Fitting an antibody to a charged helix-and-loop surface on a DUF2267 protein

The chemical problem at this site was that arginines and acidic side chains sat right beside exposed leucines and alanines, across several helices and their neighbouring loops. A binder had to cover the greasy parts without leaving charged groups buried and unpaired. The target was a DUF2267 domain-containing protein from an unclassified Devosia, and the binder was an antibody Fv. Nothing was measured, and every structure and effect described here came from computational prediction.

Target sequence: MTVPNEYRRASAEFDALLAAIAEQAGLTTRHQAYTMLQGVLLAFRRRLTLEEGIVFVQILPPMLRALFVMDWDPQAEPVAVLDRAAWRREVRELRPNHNISPPSAIEDVATVLWRSMDQSSFAECLDKLPPFAREFWAPAGSRDLSSASGSAGP

Starting antibody: VH: EVQLQQPGPVLVKPGASVRMSCKASGYTFTKFAINWVKQSHGKSLEWIGIIAPLDDRIKYNQKFKGKATLTVDTSSSTAYMELNSLTSEDSAVYYCTREGYDEETDSQKVYWGQGTSVTVSS VL: DVVLTQTPLSLPVNIGDQASISCKSTKSLDDKYYPPRVDWYLQKPGQSPQLLIYLASNRASGVPDRFSGSGSGTDFTLKISRVEAEDLGVYYCFQSKKSYTFGSGTKLEIK

Numbering runs sequentially along each chain, without an antibody numbering scheme. Antibody residues are marked heavy or light, and unmarked residues belong to the target. Each round made substitutions in the best design so far, called the reference, and was compared with it.

Round 1 tried light K97Y in CDR-L3, and this binder was predicted to outperform the starting design. Neither the lysine nor the tyrosine kept a steady contact with the target, so the contacts did not explain the gain. Trading a flexible cation for an aromatic ring may have influenced the loop's shape. Light Tyr97 was carried forward.

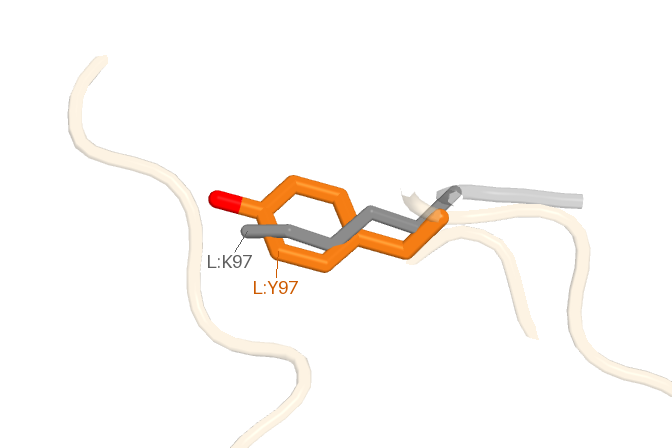
Light K97Y, with no target residue near enough to draw; these close-ups show old side chains in gray, new ones in orange and target residues in blue. The close-ups each come from a single predicted structure, whose polar contacts are dashed; a bond that most other predictions lack is treated as absent in the text.

Round 2 paired heavy L54V with light Y100D, which was predicted to weaken binding greatly. In the reference, heavy Leu54 in CDR-H2 lay against the target's Pro131 and Phe132, while light Tyr100 in CDR-L3 had no lasting partner. The variant could not be placed reliably on the target. Valine may have been too short for that hydrophobic patch, or aspartate may have disturbed CDR-L3. Both were dropped.

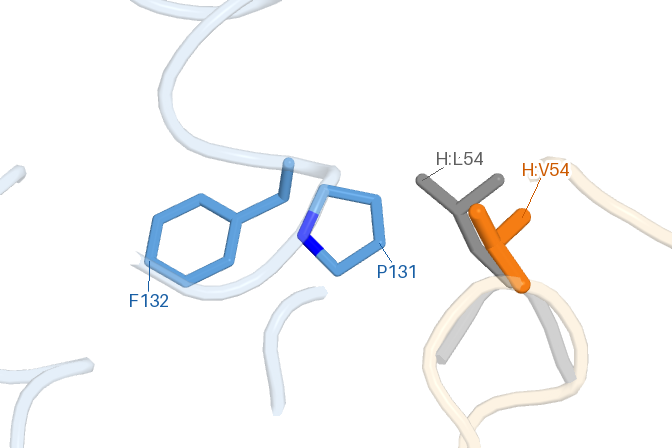
Heavy L54V beside the target's Pro131 and Phe132.

Round 3 tested light Y34H, which in silico was expected to lower affinity. Light Tyr34 in CDR-L1 had rested on the target's Arg46, Glu93 and Leu94. A tyrosine ring suits such mixed surroundings, since it can cover both a leucine and the hydrocarbon stems of charged side chains. Histidine gave no dependable binding arrangement, probably because its smaller, more polar ring covered them less well. The tyrosine stayed.

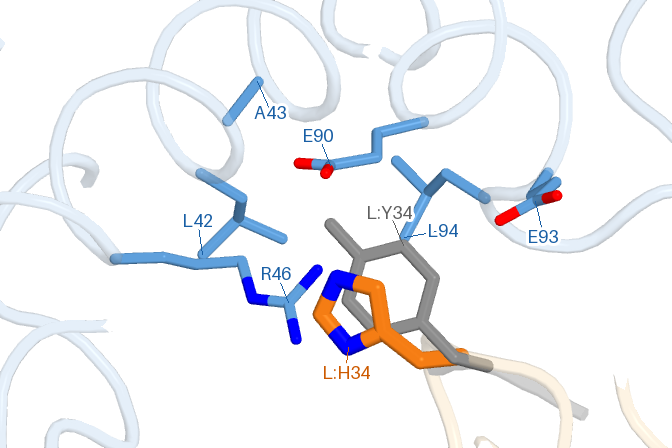
Light Y34H among target residues including Leu42, Arg46, Glu93 and Leu94.

Round 4 combined light Y34R/L55F, and the variant's predicted affinity was far below that of the reference. Besides giving up the same tyrosine packing, it altered light Leu55 in CDR-L2, which had leaned on the target's Glu93. No convincing complex emerged. Arginine could have been repelled by the target's Arg46, and phenylalanine could have crowded the helix, but the effects could not be separated. Neither was kept.

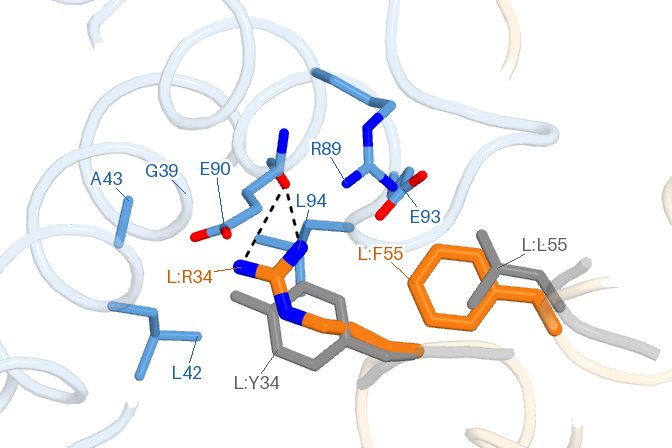
Light Y34R/L55F near the target's Leu42, Arg89, Glu93 and Leu94.

In round 5, the binder bearing heavy K31S and light Y97K underperformed the reference in the prediction. Heavy Lys31 in CDR-H1 had only grazed the target's Leu82 and Asp83, light Tyr97 had no regular contact, and the variant's placement was uncertain. Because Y97K undid the gain of round 1, it may have been enough to explain the loss, leaving the serine's effect unknown. The reference stood.

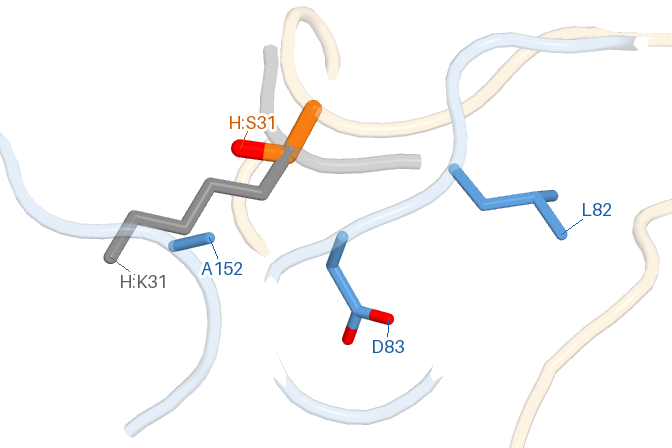
Heavy K31S next to the target's Leu82 and Asp83.

Round 6 made light R37L alone, and it sharply weakened modelled binding. Light Arg37 in CDR-L1 had sat close to the target's Arg46, so removing a like charge might have looked helpful. Yet the leucine variant had no well-defined position on the target, and the known contact did not explain why. Arginine's reach or hydrogen-bonding capacity may have outweighed the repulsion, so a nearby like charge was poor evidence that a residue was dispensable. Light Arg37 was retained.

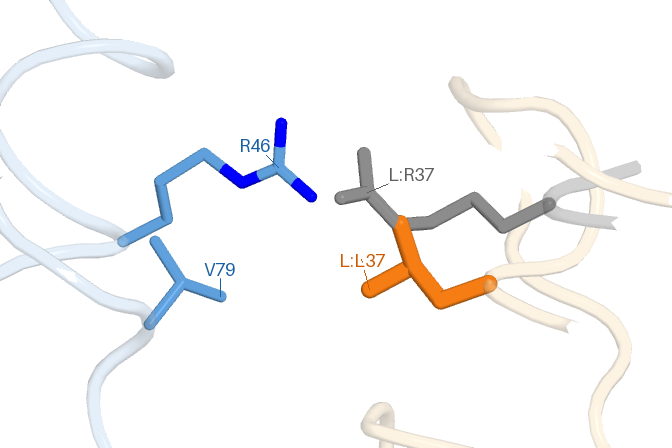
Light R37L with the target's Arg46 and Val79.

Round 7 tried light Y34E/R37W, for which the computation pointed to much lower affinity. In principle, glutamate could have paired with the target's Arg46, and tryptophan removed the positive charge beside it. However, no trustworthy complex formed to show such a pairing. The result was consistent with the separate losses at these positions in rounds 3 and 6, and both substitutions were discarded.

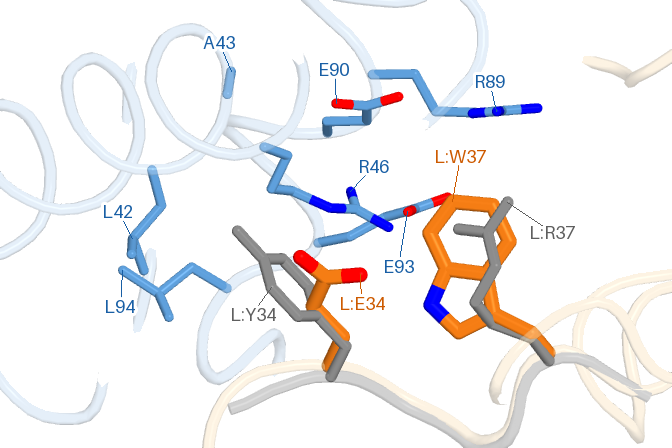
Light Y34E/R37W overlaid on the reference pose, near the target's Leu42, Arg46, Glu93 and Leu94.

Round 8 brought together heavy R57K and light Y34N, and affinity appeared far lower than the reference's in the prediction. Heavy Arg57 in CDR-H2 had formed a hydrogen bond to the backbone of the target's Arg47 and a salt bridge with Glu52. Lysine kept the charge without the forked guanidinium group, while asparagine gave up the ring of light Tyr34. The variant's docking was unreliable, and either change could have been responsible. Neither went forward.

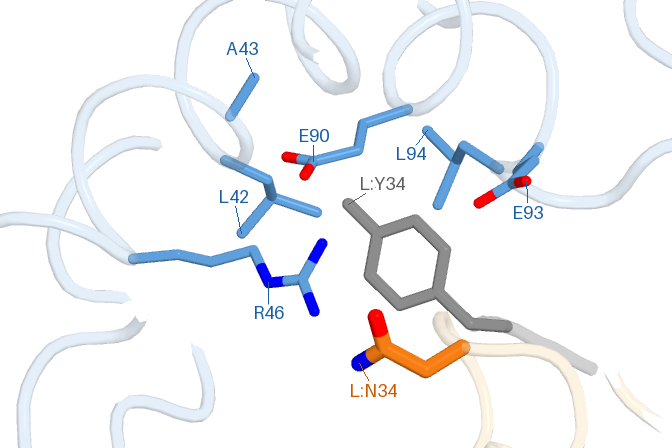
Light Y34N superimposed on the reference pose, with the target's Leu42, Arg46, Glu93 and Leu94.

In round 9, the binder bearing heavy R57L and light S99G was predicted to outperform the reference by a wide margin. Heavy Leu57 lost the arginine's bonds to the target's Arg47 and Glu52 and found no replacement. In CDR-L3, light Ser99 had made no steady contact, whereas light Gly99 formed a backbone hydrogen bond to the target's Glu77. Glycine's small size and conformational freedom plausibly let the loops approach, although neither substitution was tested alone.

The whole antibody also shifted. Heavy Asp55 now met the target's Pro130, heavy Glu99 met Ala80, and light Lys32 packed against Asp71. In exchange, heavy Phe32 left Asp83, heavy Glu103 lost its salt bridge with Arg88, and light Tyr33 lost its backbone hydrogen bond with Arg95. This variant became the reference.

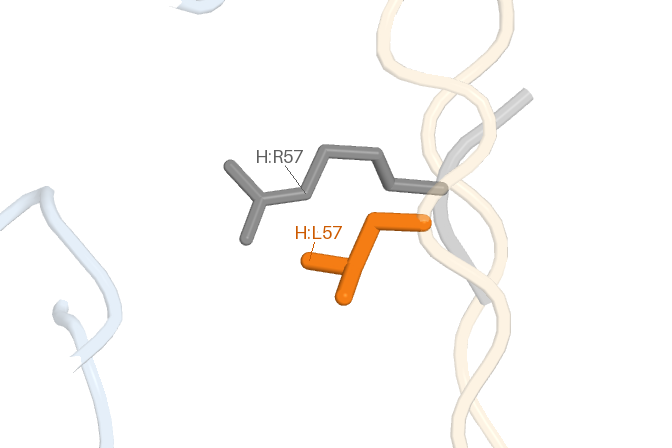
Heavy R57L with the previous binder laid onto the new pose, and no target residue close enough to draw.

Round 10 tested heavy L54F/L57R, which left predicted binding about unchanged. Heavy Leu54 had touched the target's Pro131, and the phenylalanine settled against Val81 instead. Heavy Arg57 regained its bonds to the Arg47 backbone and Glu52, and also lay against Thr49. The substitutions may have offset each other, or both may have mattered little. Additional contacts did not guarantee a better design, and the reference was unchanged.

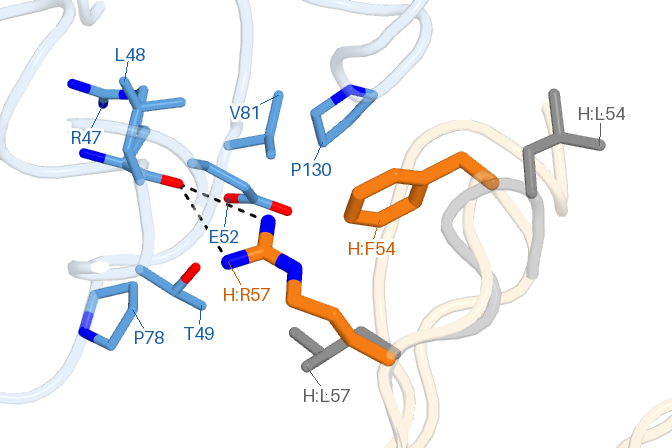
Heavy L54F/L57R among target residues including Arg47, Thr49, Glu52 and Val81.

Round 11 paired heavy F32Y with light Y97S, which in silico was expected to cut affinity severely. In the shifted complex, light Tyr97 hydrogen-bonded to the target's Asp73, rested on Ala76 and made a backbone-to-backbone hydrogen bond with Glu77. Heavy Phe32 in CDR-H1 lay on Leu82. The variant had no credible docked arrangement. Serine probably lacked tyrosine's reach and packing surface, though a new hydroxyl beside the target's leucine could also have hurt. Both were rejected.

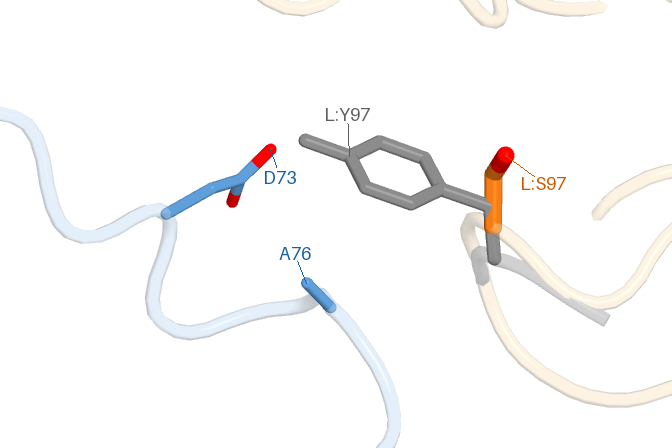
Light Y97S overlaid on the reference pose, beside the target's Asp73 and Ala76.

Round 12 tried light G99Y/Y100T, and computed affinity fell far short of the reference's. Both positions had engaged the target's Glu77, light Gly99 through a backbone hydrogen bond and light Tyr100 through packing. With no reliable complex to inspect, I could only infer that a bulky ring obstructed the close approach, that threonine covered too little surface, or both. The pair was dropped.

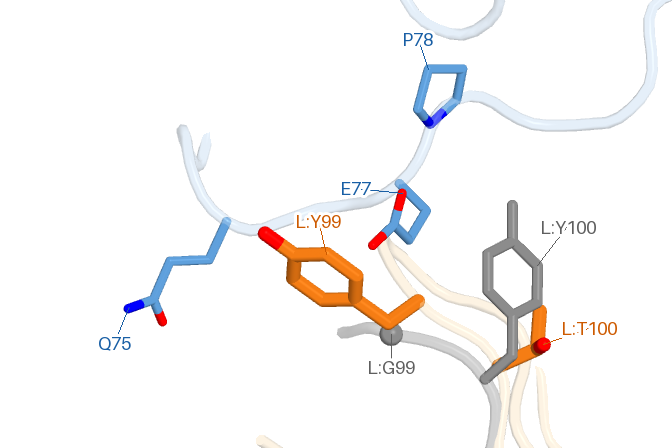
Light G99Y/Y100T placed on the reference pose, near the target's Gln75, Glu77 and Pro78.

In round 13, the binder bearing heavy E99I and light Y97V was predicted to do much worse than the reference. Heavy Glu99 in CDR-H3 had packed against the target's Ala80, and light Tyr97 had engaged Asp73, Ala76 and Glu77. The variant's position could not be established. Valine offered neither a ring nor a hydroxyl for Asp73, although the branched isoleucine may have contributed to the loss. Neither was adopted.

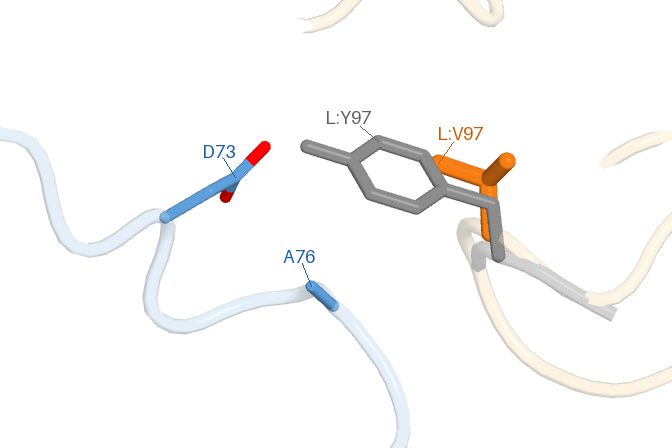
Light Y97V superimposed on the reference pose, with the target's Asp73 and Ala76.

Round 14 combined heavy L57R with light N58K, which strengthened predicted binding. Neither old side chain had held a steady contact. Heavy Arg57 again bonded to the target's Arg47 backbone and Glu52, while light Lys58 in CDR-L2 formed a salt bridge with Glu93 despite lying near Arg89. Heavy Asp55 also gained contact with Pro131, and light Arg37 no longer sat close to Arg46. Pairing both glutamates plausibly helped. Round 10 had restored the arginine without a gain, which hinted at a role for the lysine, but its different companion substitution prevented a clean comparison. Both were kept.

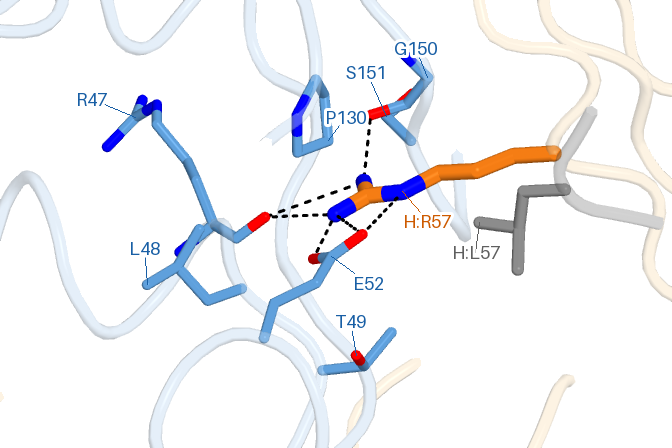
Heavy L57R near target residues including Arg47, Thr49 and Glu52.

That variant was the best overall, with a confidently modelled interface and a large predicted improvement over the start. It carried light N58K/K97Y/S99G, and its heavy chain had returned to the starting sequence.

Final antibody: VH: EVQLQQPGPVLVKPGASVRMSCKASGYTFTKFAINWVKQSHGKSLEWIGIIAPLDDRIKYNQKFKGKATLTVDTSSSTAYMELNSLTSEDSAVYYCTREGYDEETDSQKVYWGQGTSVTVSS VL: DVVLTQTPLSLPVNIGDQASISCKSTKSLDDKYYPPRVDWYLQKPGQSPQLLIYLASKRASGVPDRFSGSGSGTDFTLKISRVEAEDLGVYYCFQSYKGYTFGSGTKLEIK

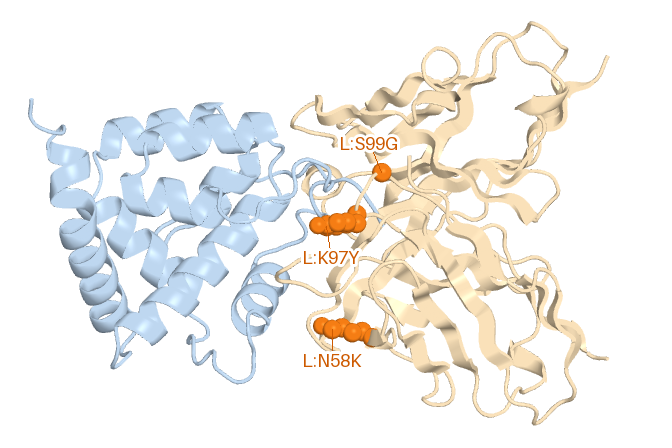
The whole final complex, with the target in pale blue, the antibody in pale orange and side chains that differ from the start as orange spheres.

Taken together, the predictions favored a close fit of CDR-L3 to the target loop from Asp73 to Glu77, with tyrosine at light 97, glycine at light 99, tyrosine at light 100, and light Lys98 pairing with Asp73. In CDR-L1 they favored aromatic cover from light Tyr33 and Tyr34 over the area around the target's Leu42, Arg46 and Leu94. They also favored arginine at light 37, which ended up hydrogen-bonding to the backbone of Glu77 and Pro78 and packing on Val79.

Around those contacts, the favored design matched charges: heavy Arg57 with Glu52, heavy Lys59 with Glu77, heavy Asp106 with Arg89, light Lys32 with Asp71 and light Lys58 with Glu93. Heavy Phe32 and Tyr101 covered Leu82 and the helix bearing Ala85, Ala86 and Arg89, although several of these supporting positions were never varied. The predictions argued against replacing the tyrosine at light 34 or 97, against hydrophobic replacements for light Arg37, and, on the weaker evidence of a paired substitution, against adding bulk at light 99 or shrinking light Tyr100.